# Fitting a nanobody to a DUF6950 domain-containing protein

The starting design is a nanobody that cannot be placed with confidence on its target, a DUF6950 domain-containing protein. Every verdict on binding here comes from a computed assessment of the interface, and the structures too are predicted rather than measured.

Target sequence, possibly a single domain: MRLWNRADGWAVALGCVVEKHNELPFQYGVSDCGQFAADAIEAVIGKDILKPYRLYRTKIGAARVLRKSGFLNLGALFAKHFKEGSLSLAMRGDIGVVDYQGELCAGVFTGTGFACKGENGIIFADYSQIERVFEVG

Starting nanobody: EVQLVESGGGLVQPGRSLTLSCAASGFTFSRYLMGWYRQAPGKQRELVAAILGSGTESADSVKGRFTISRDNAKNSIYLQMNSLRPEDTALYYCAAIEMRGRIKKYWGQGTQVTVSS

Folding the sequences together gives this model.
């Protein structure tokens, strides 16, 4: 059972978030993978439920926000707010976590693939890289 | 192969209305995120409204005044602009955003909207 209701027009709002982040370079606290996922979640459910975790400006700052909030990593944070699901049942708008070079990064499922925040825009990761899936709305 | 042609721009007085049209060809129209962007002199291009399927999204600055719509049979999108203000003056662009694989954006040439007394 999903814990959140989806907002009206969520599919178009998610598309706009993906387009926005495709125009931005990677920048901690502005347009990193955590901010991308938080924006995507807000688009899908109409609430910025990750707002308490957004205030940092560096990689180290992001790690401090997680630790002060009681989370070992992004997966633990997502597990607090969303039901963990399976890749086979993932829907557009759900989020996932990939391990990229020893670091956990967030992404969002779209109609055409699993979108992740890359250095110069959005990239689409191979589904084999997805370690955890969380149901959003 | 993707082509987008805007029309309907012009000079109008504040408080009046305009309808912009964008005719699309060269792709399966209903699968793309379609949108209207605008660029005022000295400003960055900004998203005004977007449509995907039946869902729509608008910039806060135009909510309640502008409405995006689509007609799949005519392969066209429209922007109904009501209660126009001088700050809506800009070059308005139609865009089609292909979300498959690497994201690609296709732009029209733009149609000028000028709101002036």
């Amino acid at each position: 059972m999903r814990l959140w209701n989806r907002a009206d027009g969520w599919a178009v709002a998610l598309g706009c978030v993906v387009e926005k982040h495709n125009e931005l370079p990677f920048q901690y606290g502005v347009s990193d993978c955590g901010q991308f996922a938080a924006d995507a979640i807000e688009a899908v459910i109409g609430k910025d439920i990750l707002k308490p975790y957004r205030l940092y400006r560096t990689k180290i700052g992001a790690a401090r926000v997680l630790r002060k909030s009681g989370f070992l990593n992004l997966g633990a944070l997502f597990a607090k707010h969303f039901k963990e699901g399976s890749l086979s049942l993932a829907m557009r708008g759900d989020i996932g976590v990939v391990d990229y070079q020893g670091e956990l990064c967030a992404g969002v499922f779209t109609g055409t693939g699993f979108a992740c925040k890359g250095e110069n825009g959005i990239i689409f990761a191979d589904y084999s890289q997805i370690e955890r899936v969380f149901e959003v709305g | 192969e993707v082509q987008l042609v805007e029309s309907g721009g012009g000079l109008v007085q504040p408080g009046r209305s305009l309808t912009l049209s964008c005719a699309a060809s060269g792709f399966t129209f209903s699968r793309y995120l379609m949108g209207w962007y605008r660029q005022a002199p000295g400003k960055q291009r900004e998203l005004v409204a977007a449509i995907l399927g039946s869902g729509t999204e608008s910039a806060d600055s135009v909510k309640g005044r502008f409405t995006i719509s689509r007609d799949n049979a005519k392969n066209s999108i429209y922007l109904q602009m009501n209660s126009l203000r001088p700050e809506d003056t800009a070059l308005y662009y139609c865009a089609a955003i292909e979300m498959r694989g690497r994201i690609k954006k296709y732009w029209g040439q733009g149609t000028q909207v000028t709101v002036s007394s």

Numbering runs sequentially along each chain, not by an antibody scheme. All mutations are in the nanobody, whose binding loops are CDR1, CDR2 and CDR3. Each variant is made from, and compared with, the baseline: the best design so far.

## 1. L33Q + G55A

What happens with a polar glutamine in CDR1 and an extra methyl group in CDR2?

Prediction: L33Q + G55A ranks worse and is dropped. Neither design has a reliable position on the target, so contacts cannot explain the difference.

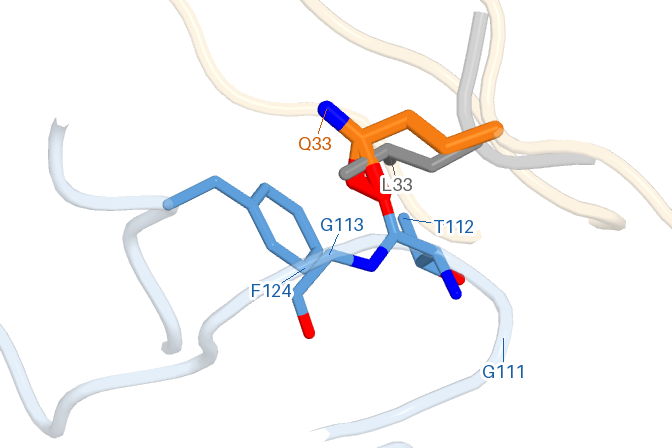
L33Q near target T112 and F124, with the old binder overlaid on the new pose, the old side chain gray, the new one orange and target residues blue. Here and below, any dashes link polar atoms that lie close in one sampled model; the text goes by what most predictions agree on, which may be fewer bonds.

## 2. G55A + I103L

What if the same alanine accompanies a leucine in CDR3?

Prediction: G55A + I103L also ranks lower, so the start remains the baseline. Placement is again uncertain. G55A features in both variants but is never tested alone, leaving its responsibility open.

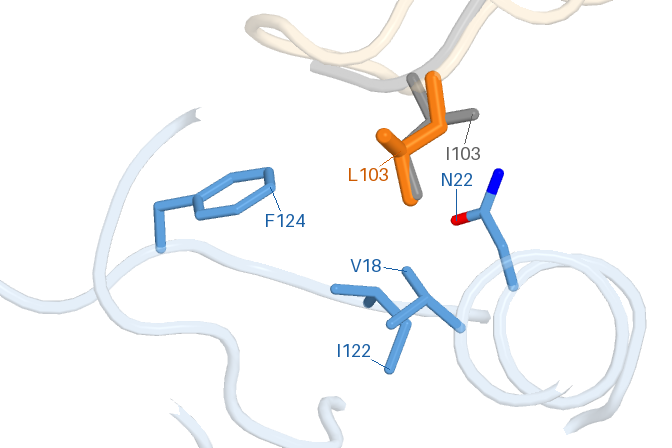
I103L beside target V18, N22, I122 and F124.

## 3. R100S

How does CDR3 respond when a long, positive arginine becomes a small serine?

Prediction: With R100S the modelled interface improves, and this becomes the baseline. The nanobody now has a credible pose, with its S100 against T112 in a target loop. Arginine's bulk or charge may have hindered that approach.

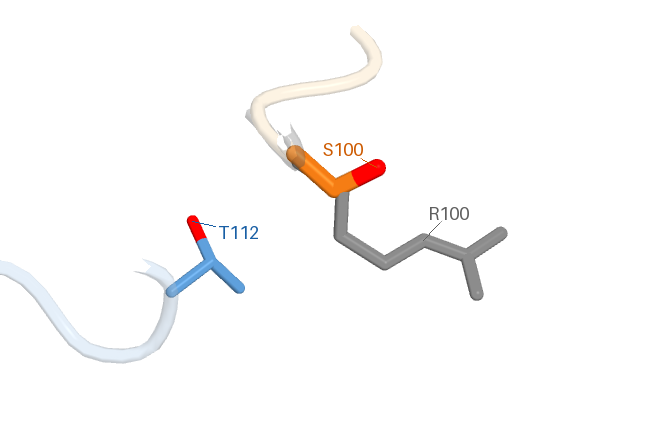
R100S beside target T112.

## 4. G53D + E98D + M99L + G101R

What comes of one mutation in CDR2 and three in CDR3?

Prediction: G53D + E98D + M99L + G101R ranks better, and all four are kept. Binder G101 only grazes target T112 and F124, whereas R101 rests against F124, whose ring offers a surface for a long side chain. Binder D53 gains a faint contact with target R92.

Binder L99 retains methionine's contact with target G15 and its backbone hydrogen bond to T112, but loses V18. Binder position 98 has no consistent partner either way. R101 and D53 plausibly contribute, though neither is isolated.

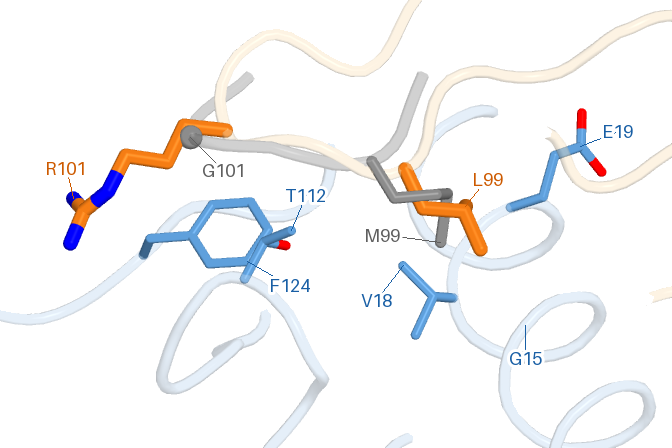
M99L and G101R with target G15, V18, E19, T112 and F124.

## 5. I51V + R101T

What do shorter side chains do at these CDR2 and CDR3 positions?

Prediction: I51V + R101T ranks far worse and is discarded. In the baseline, binder I51 brushes target V12 and binder R101 lies against target F124; the variant has no dependable pose. Threonine may fit poorly beside the ring, or valine may alter the support for CDR2.

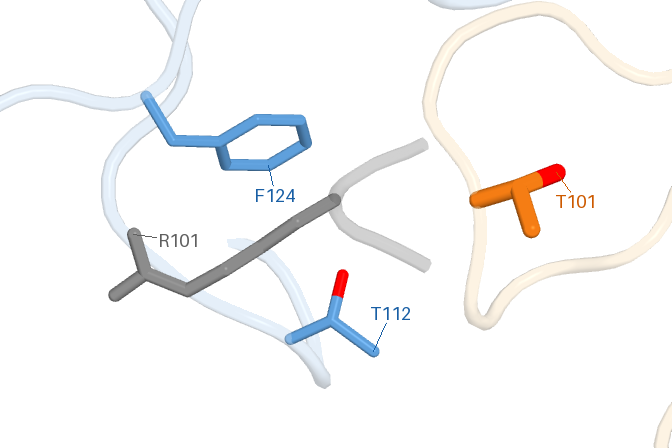
R101T near target T112 and F124, overlaid on the baseline pose.

## 6. I97N

Can asparagine stand in for this CDR3 isoleucine?

Prediction: I97N makes the modelled interaction much weaker, so I97 stays. Binder I97 sits against E19 on a target helix, and with asparagine the placement becomes uncertain. Glutamate has a hydrocarbon stem beneath its charged tip, which may explain why a nonpolar neighbour suits it.

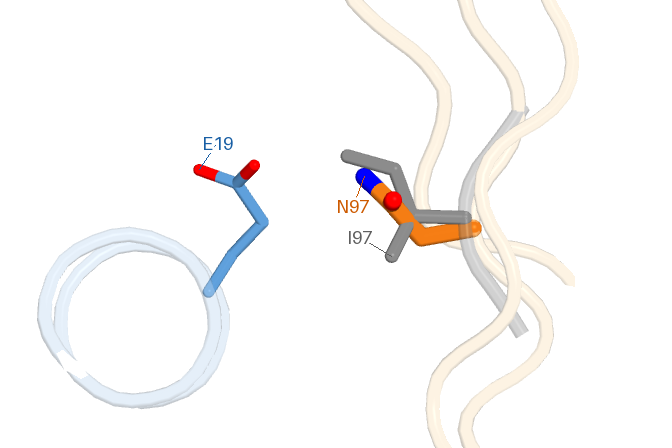
I97N near target E19, overlaid on the baseline pose.

## 7. I97H

What about histidine at the same position?

Prediction: I97H ranks far lower too, leaving the baseline unchanged. Packing against target E19 again gives way to an unreliable pose. Both replacements could in principle hydrogen-bond to glutamate, which suggests that isoleucine's branched, nonpolar shape matters more here.

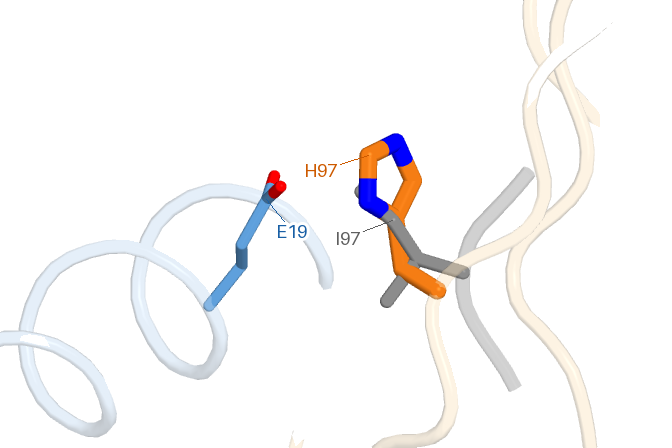
I97H beside target E19.

## 8. K105N

What follows when a CDR3 lysine becomes shorter and neutral?

Prediction: K105N is predicted to diminish binding sharply and is rejected. Binder K105 lies along target E19 and forms salt bridges with E19 and E23, about one helical turn apart. Asparagine lacks both the charge and the reach, a likely reason the variant cannot be placed confidently.

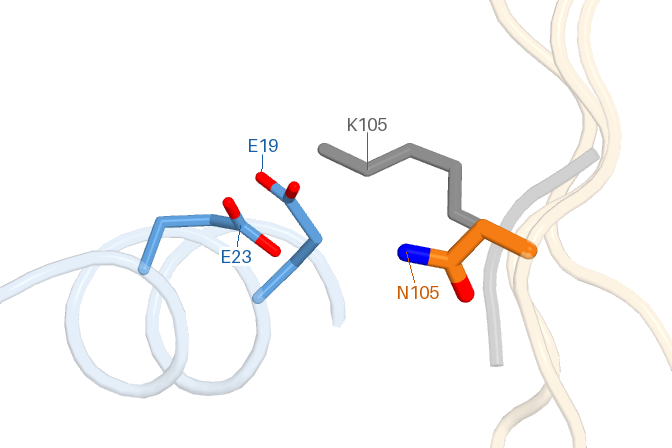
K105N near target E19 and E23, overlaid on the baseline pose.

## 9. F29V + R102P

How does a smaller CDR1 residue combine with a CDR3 proline?

Prediction: F29V + R102P ranks higher and becomes the baseline. Neither position consistently touches the target, before or after. Elsewhere, binder D53 gains a salt bridge with target R92, and binder R101 a hydrogen bond to the backbone of target T112.

Binder Y37 loses its hydrogen bond to target E19, while binder E57 and L99 lose contact with target C16 and G15, respectively. The benefit seems indirect, perhaps from proline restricting CDR3 or valine changing how CDR1 settles.

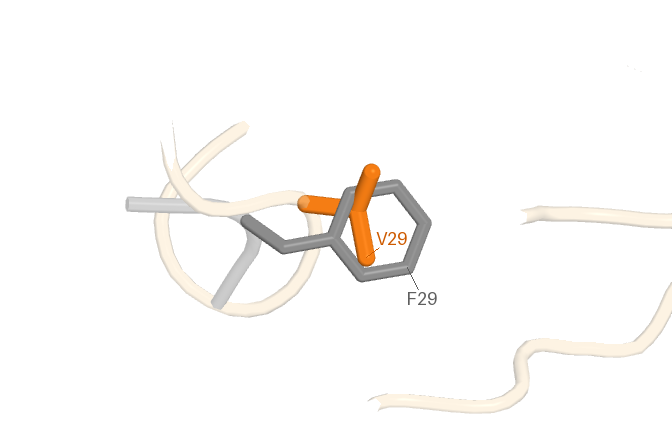
F29V, with no target residue close enough to draw.

## 10. I103T

Does threonine serve in place of this CDR3 isoleucine?

Prediction: The modelled interface deteriorates severely with I103T, so I103 is retained. It nestles against the target's helix residue N22 and strand residues I122 and F124, while the variant finds no convincing pose. Threonine is similarly branched, but probably too small and polar for this largely hydrophobic patch.

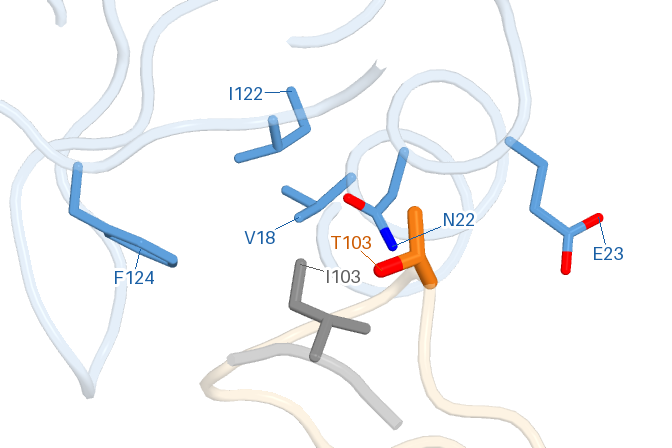
I103T near target N22, I122 and F124, overlaid on the baseline pose.

## 11. L33Y + E57I

What is the effect of an aromatic ring in CDR1 and a nonpolar residue in CDR2?

Prediction: L33Y + E57I ranks much worse and is set aside. Baseline L33 meets target G15 and C16, and baseline E57 meets target V12; the variant's placement is doubtful. Tyrosine may be too bulky so close to the helix, although E57I could share the blame.

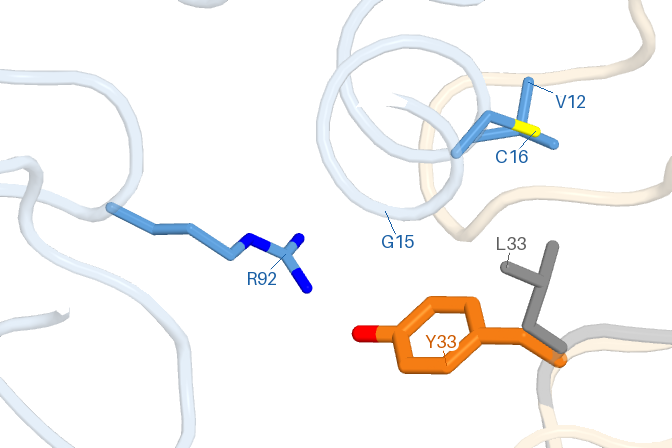
L33Y near target V12, G15, C16 and R92, overlaid on the baseline pose.

## 12. L52F + T56I + L99K + K105R

How do two mutations each in CDR2 and CDR3 fare together?

Prediction: With L52F + T56I + L99K + K105R the modelled interaction gets far weaker, and none is kept. In the baseline, binder L52 contacts target V12, and binder T56 skims target G9 and V12. Binder L99 makes a backbone hydrogen bond to target T112, and binder K105 pairs with target E19 and E23.

No trustworthy pose remains. Added CDR2 bulk, a charge at position 99 or arginine's broader tip could each be responsible.

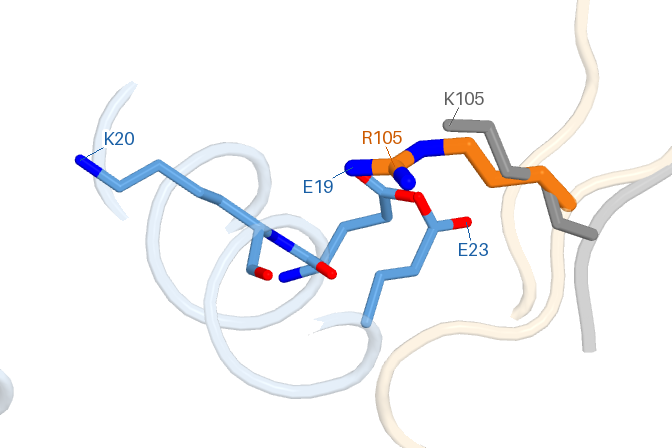
K105R near target E19, K20 and E23, overlaid on the baseline pose.

## 13. S54G + E57Y + D98E + R101N

What happens when a different set of four mutations alters the same loops?

Prediction: S54G + E57Y + D98E + R101N ranks about the same, so the baseline stands. Binder Y57 keeps the contact with target V12 and adds C16, which binder L47 now also meets. Binder N101 still touches target F124 but loses arginine's packing and hydrogen bond with T112. Binder positions 54 and 98 remain without steady partners.

Gains and losses may cancel. In this combination, at least, position 101 need not be arginine.

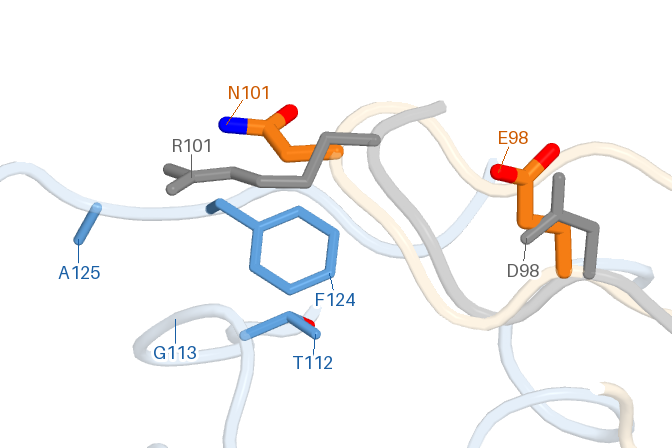
R101N and D98E with target T112, G113, F124 and A125.

## 14. L52I + G55Y

How does CDR2 take to different branching and a tyrosine in place of glycine?

Prediction: L52I + G55Y ranks lower and is not carried forward. Binder I52 keeps target V12 and adds A11. Binder Y55 trades glycine's light touch on target V12 for packing against W10 and A11, and binder L99 reaches target V18.

These added contacts do not explain the decline. One possibility is that the loop benefits from glycine's flexibility, consistent with both G55A variants.

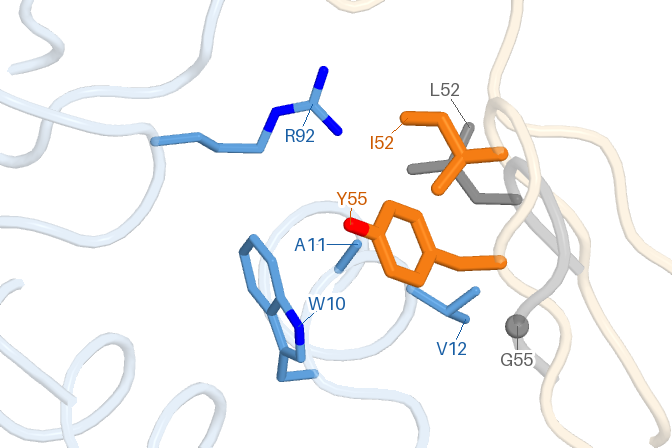
L52I and G55Y with target W10, A11, V12 and R92.

## 15. S54D + E57K

What if CDR2 gains one negative charge and has another reversed?

Prediction: S54D + E57K is predicted to boost binding and becomes the baseline. Where binder E57 meets only target V12, K57 extends across V12, A13 and C16. Binder position 54 still has no regular contact. Lysine's long hydrocarbon stem may cover this helix face better, but its effect cannot be separated from S54D.

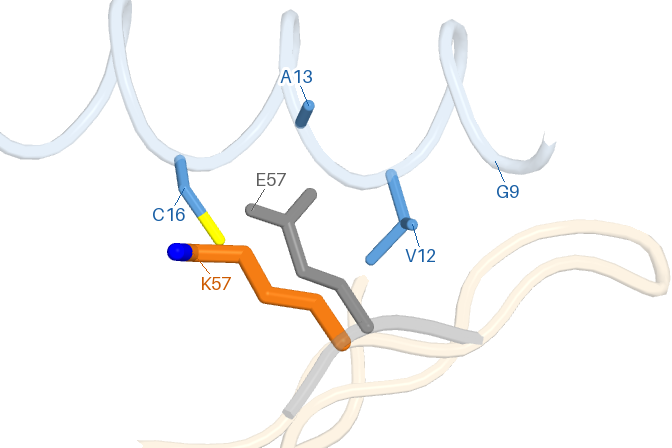
E57K beside target G9, V12, A13 and C16.

## 16. L33Q

What does the CDR1 glutamine do on its own?

Prediction: L33Q ranks far worse, so leucine stays. Binder L33 fits against target G15 and C16, and with glutamine the pose becomes uncertain. Glycine leaves a shallow spot on a helix that a compact hydrophobic group can fill. Such a preference would also fit the earlier variants containing L33Q and L33Y.

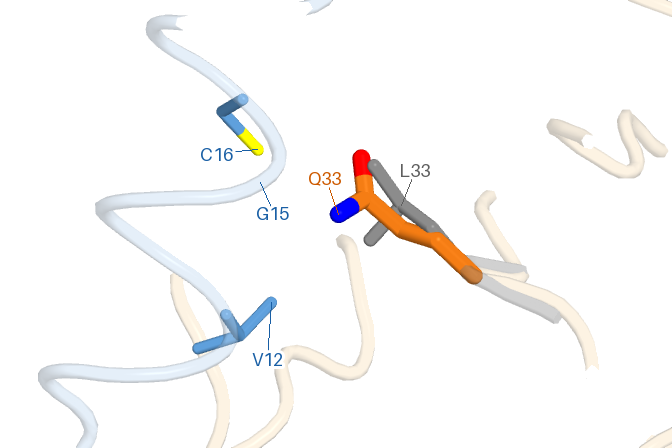
L33Q near target V12, G15 and C16, overlaid on the baseline pose.

## 17. S100D

Does a negative charge matter at this CDR3 position?

Prediction: S100D leaves the ranking essentially unchanged, and the baseline keeps serine. Either residue only brushes target T112 and F124, suggesting a peripheral position that accepts short polar side chains.

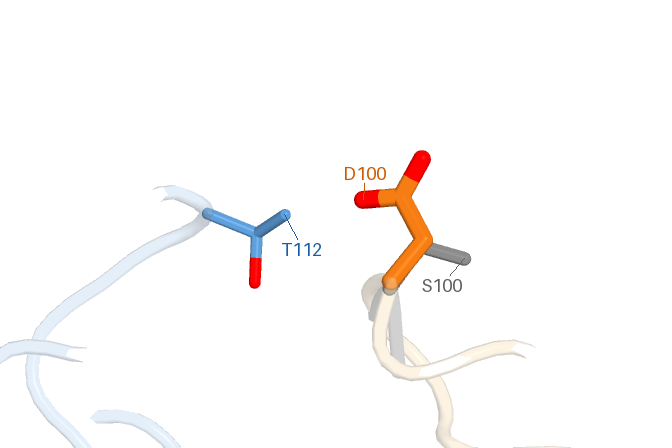
S100D beside target T112.

## The resulting design

The best design is variant 15, which ranks far better than the start and has a confidently predicted interface. It carries F29V + G53D + S54D + E57K + E98D + M99L + R100S + G101R + R102P.

Final nanobody: EVQLVESGGGLVQPGRSLTLSCAASGFTVSRYLMGWYRQAPGKQRELVAAILDDGTKSADSVKGRFTISRDNAKNSIYLQMNSLRPEDTALYYCAAIDLSRPIKKYWGQGTQVTVSS

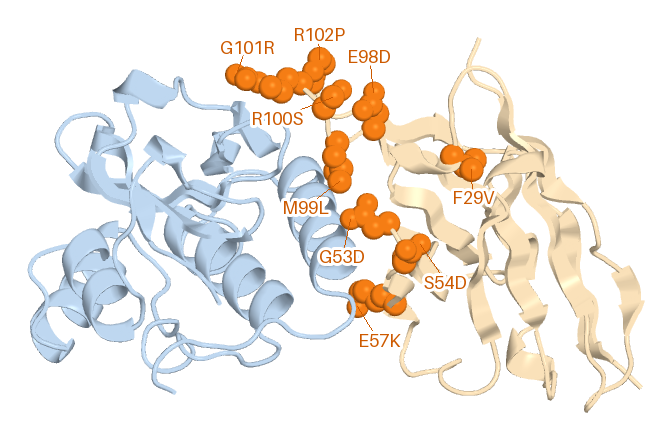
The whole final complex, with the target pale blue, the binder pale orange and side chains that differ from the start as orange spheres.

## What this target wants from a binder

The predictions favor nonpolar packing along the target helix and nearby strand, together with well-placed charges. Single mutations give the clearest support for four binder residues: a compact hydrophobic L33 against target G15 and C16, a branched nonpolar I97 against target E19, another at I103 against target N22, I122 and F124, and a long, positive K105 bridging target E19 and E23.

Combined mutations support the rest less directly. Binder L52 and L99 offer nonpolar surfaces to target V12 and V18, and the L99 backbone hydrogen-bonds to target T112. The long binder K57 covers target V12, A13 and C16, acidic binder D53 pairs with target R92, and binder R101 leans on target F124.

The predictions argue against polar replacements at binder positions 33, 97 and 103, a short neutral residue at 105, and arginine at 100, where serine or aspartate fits. More tentatively, they favor keeping glycine at 55, even when a larger residue would touch more of the target.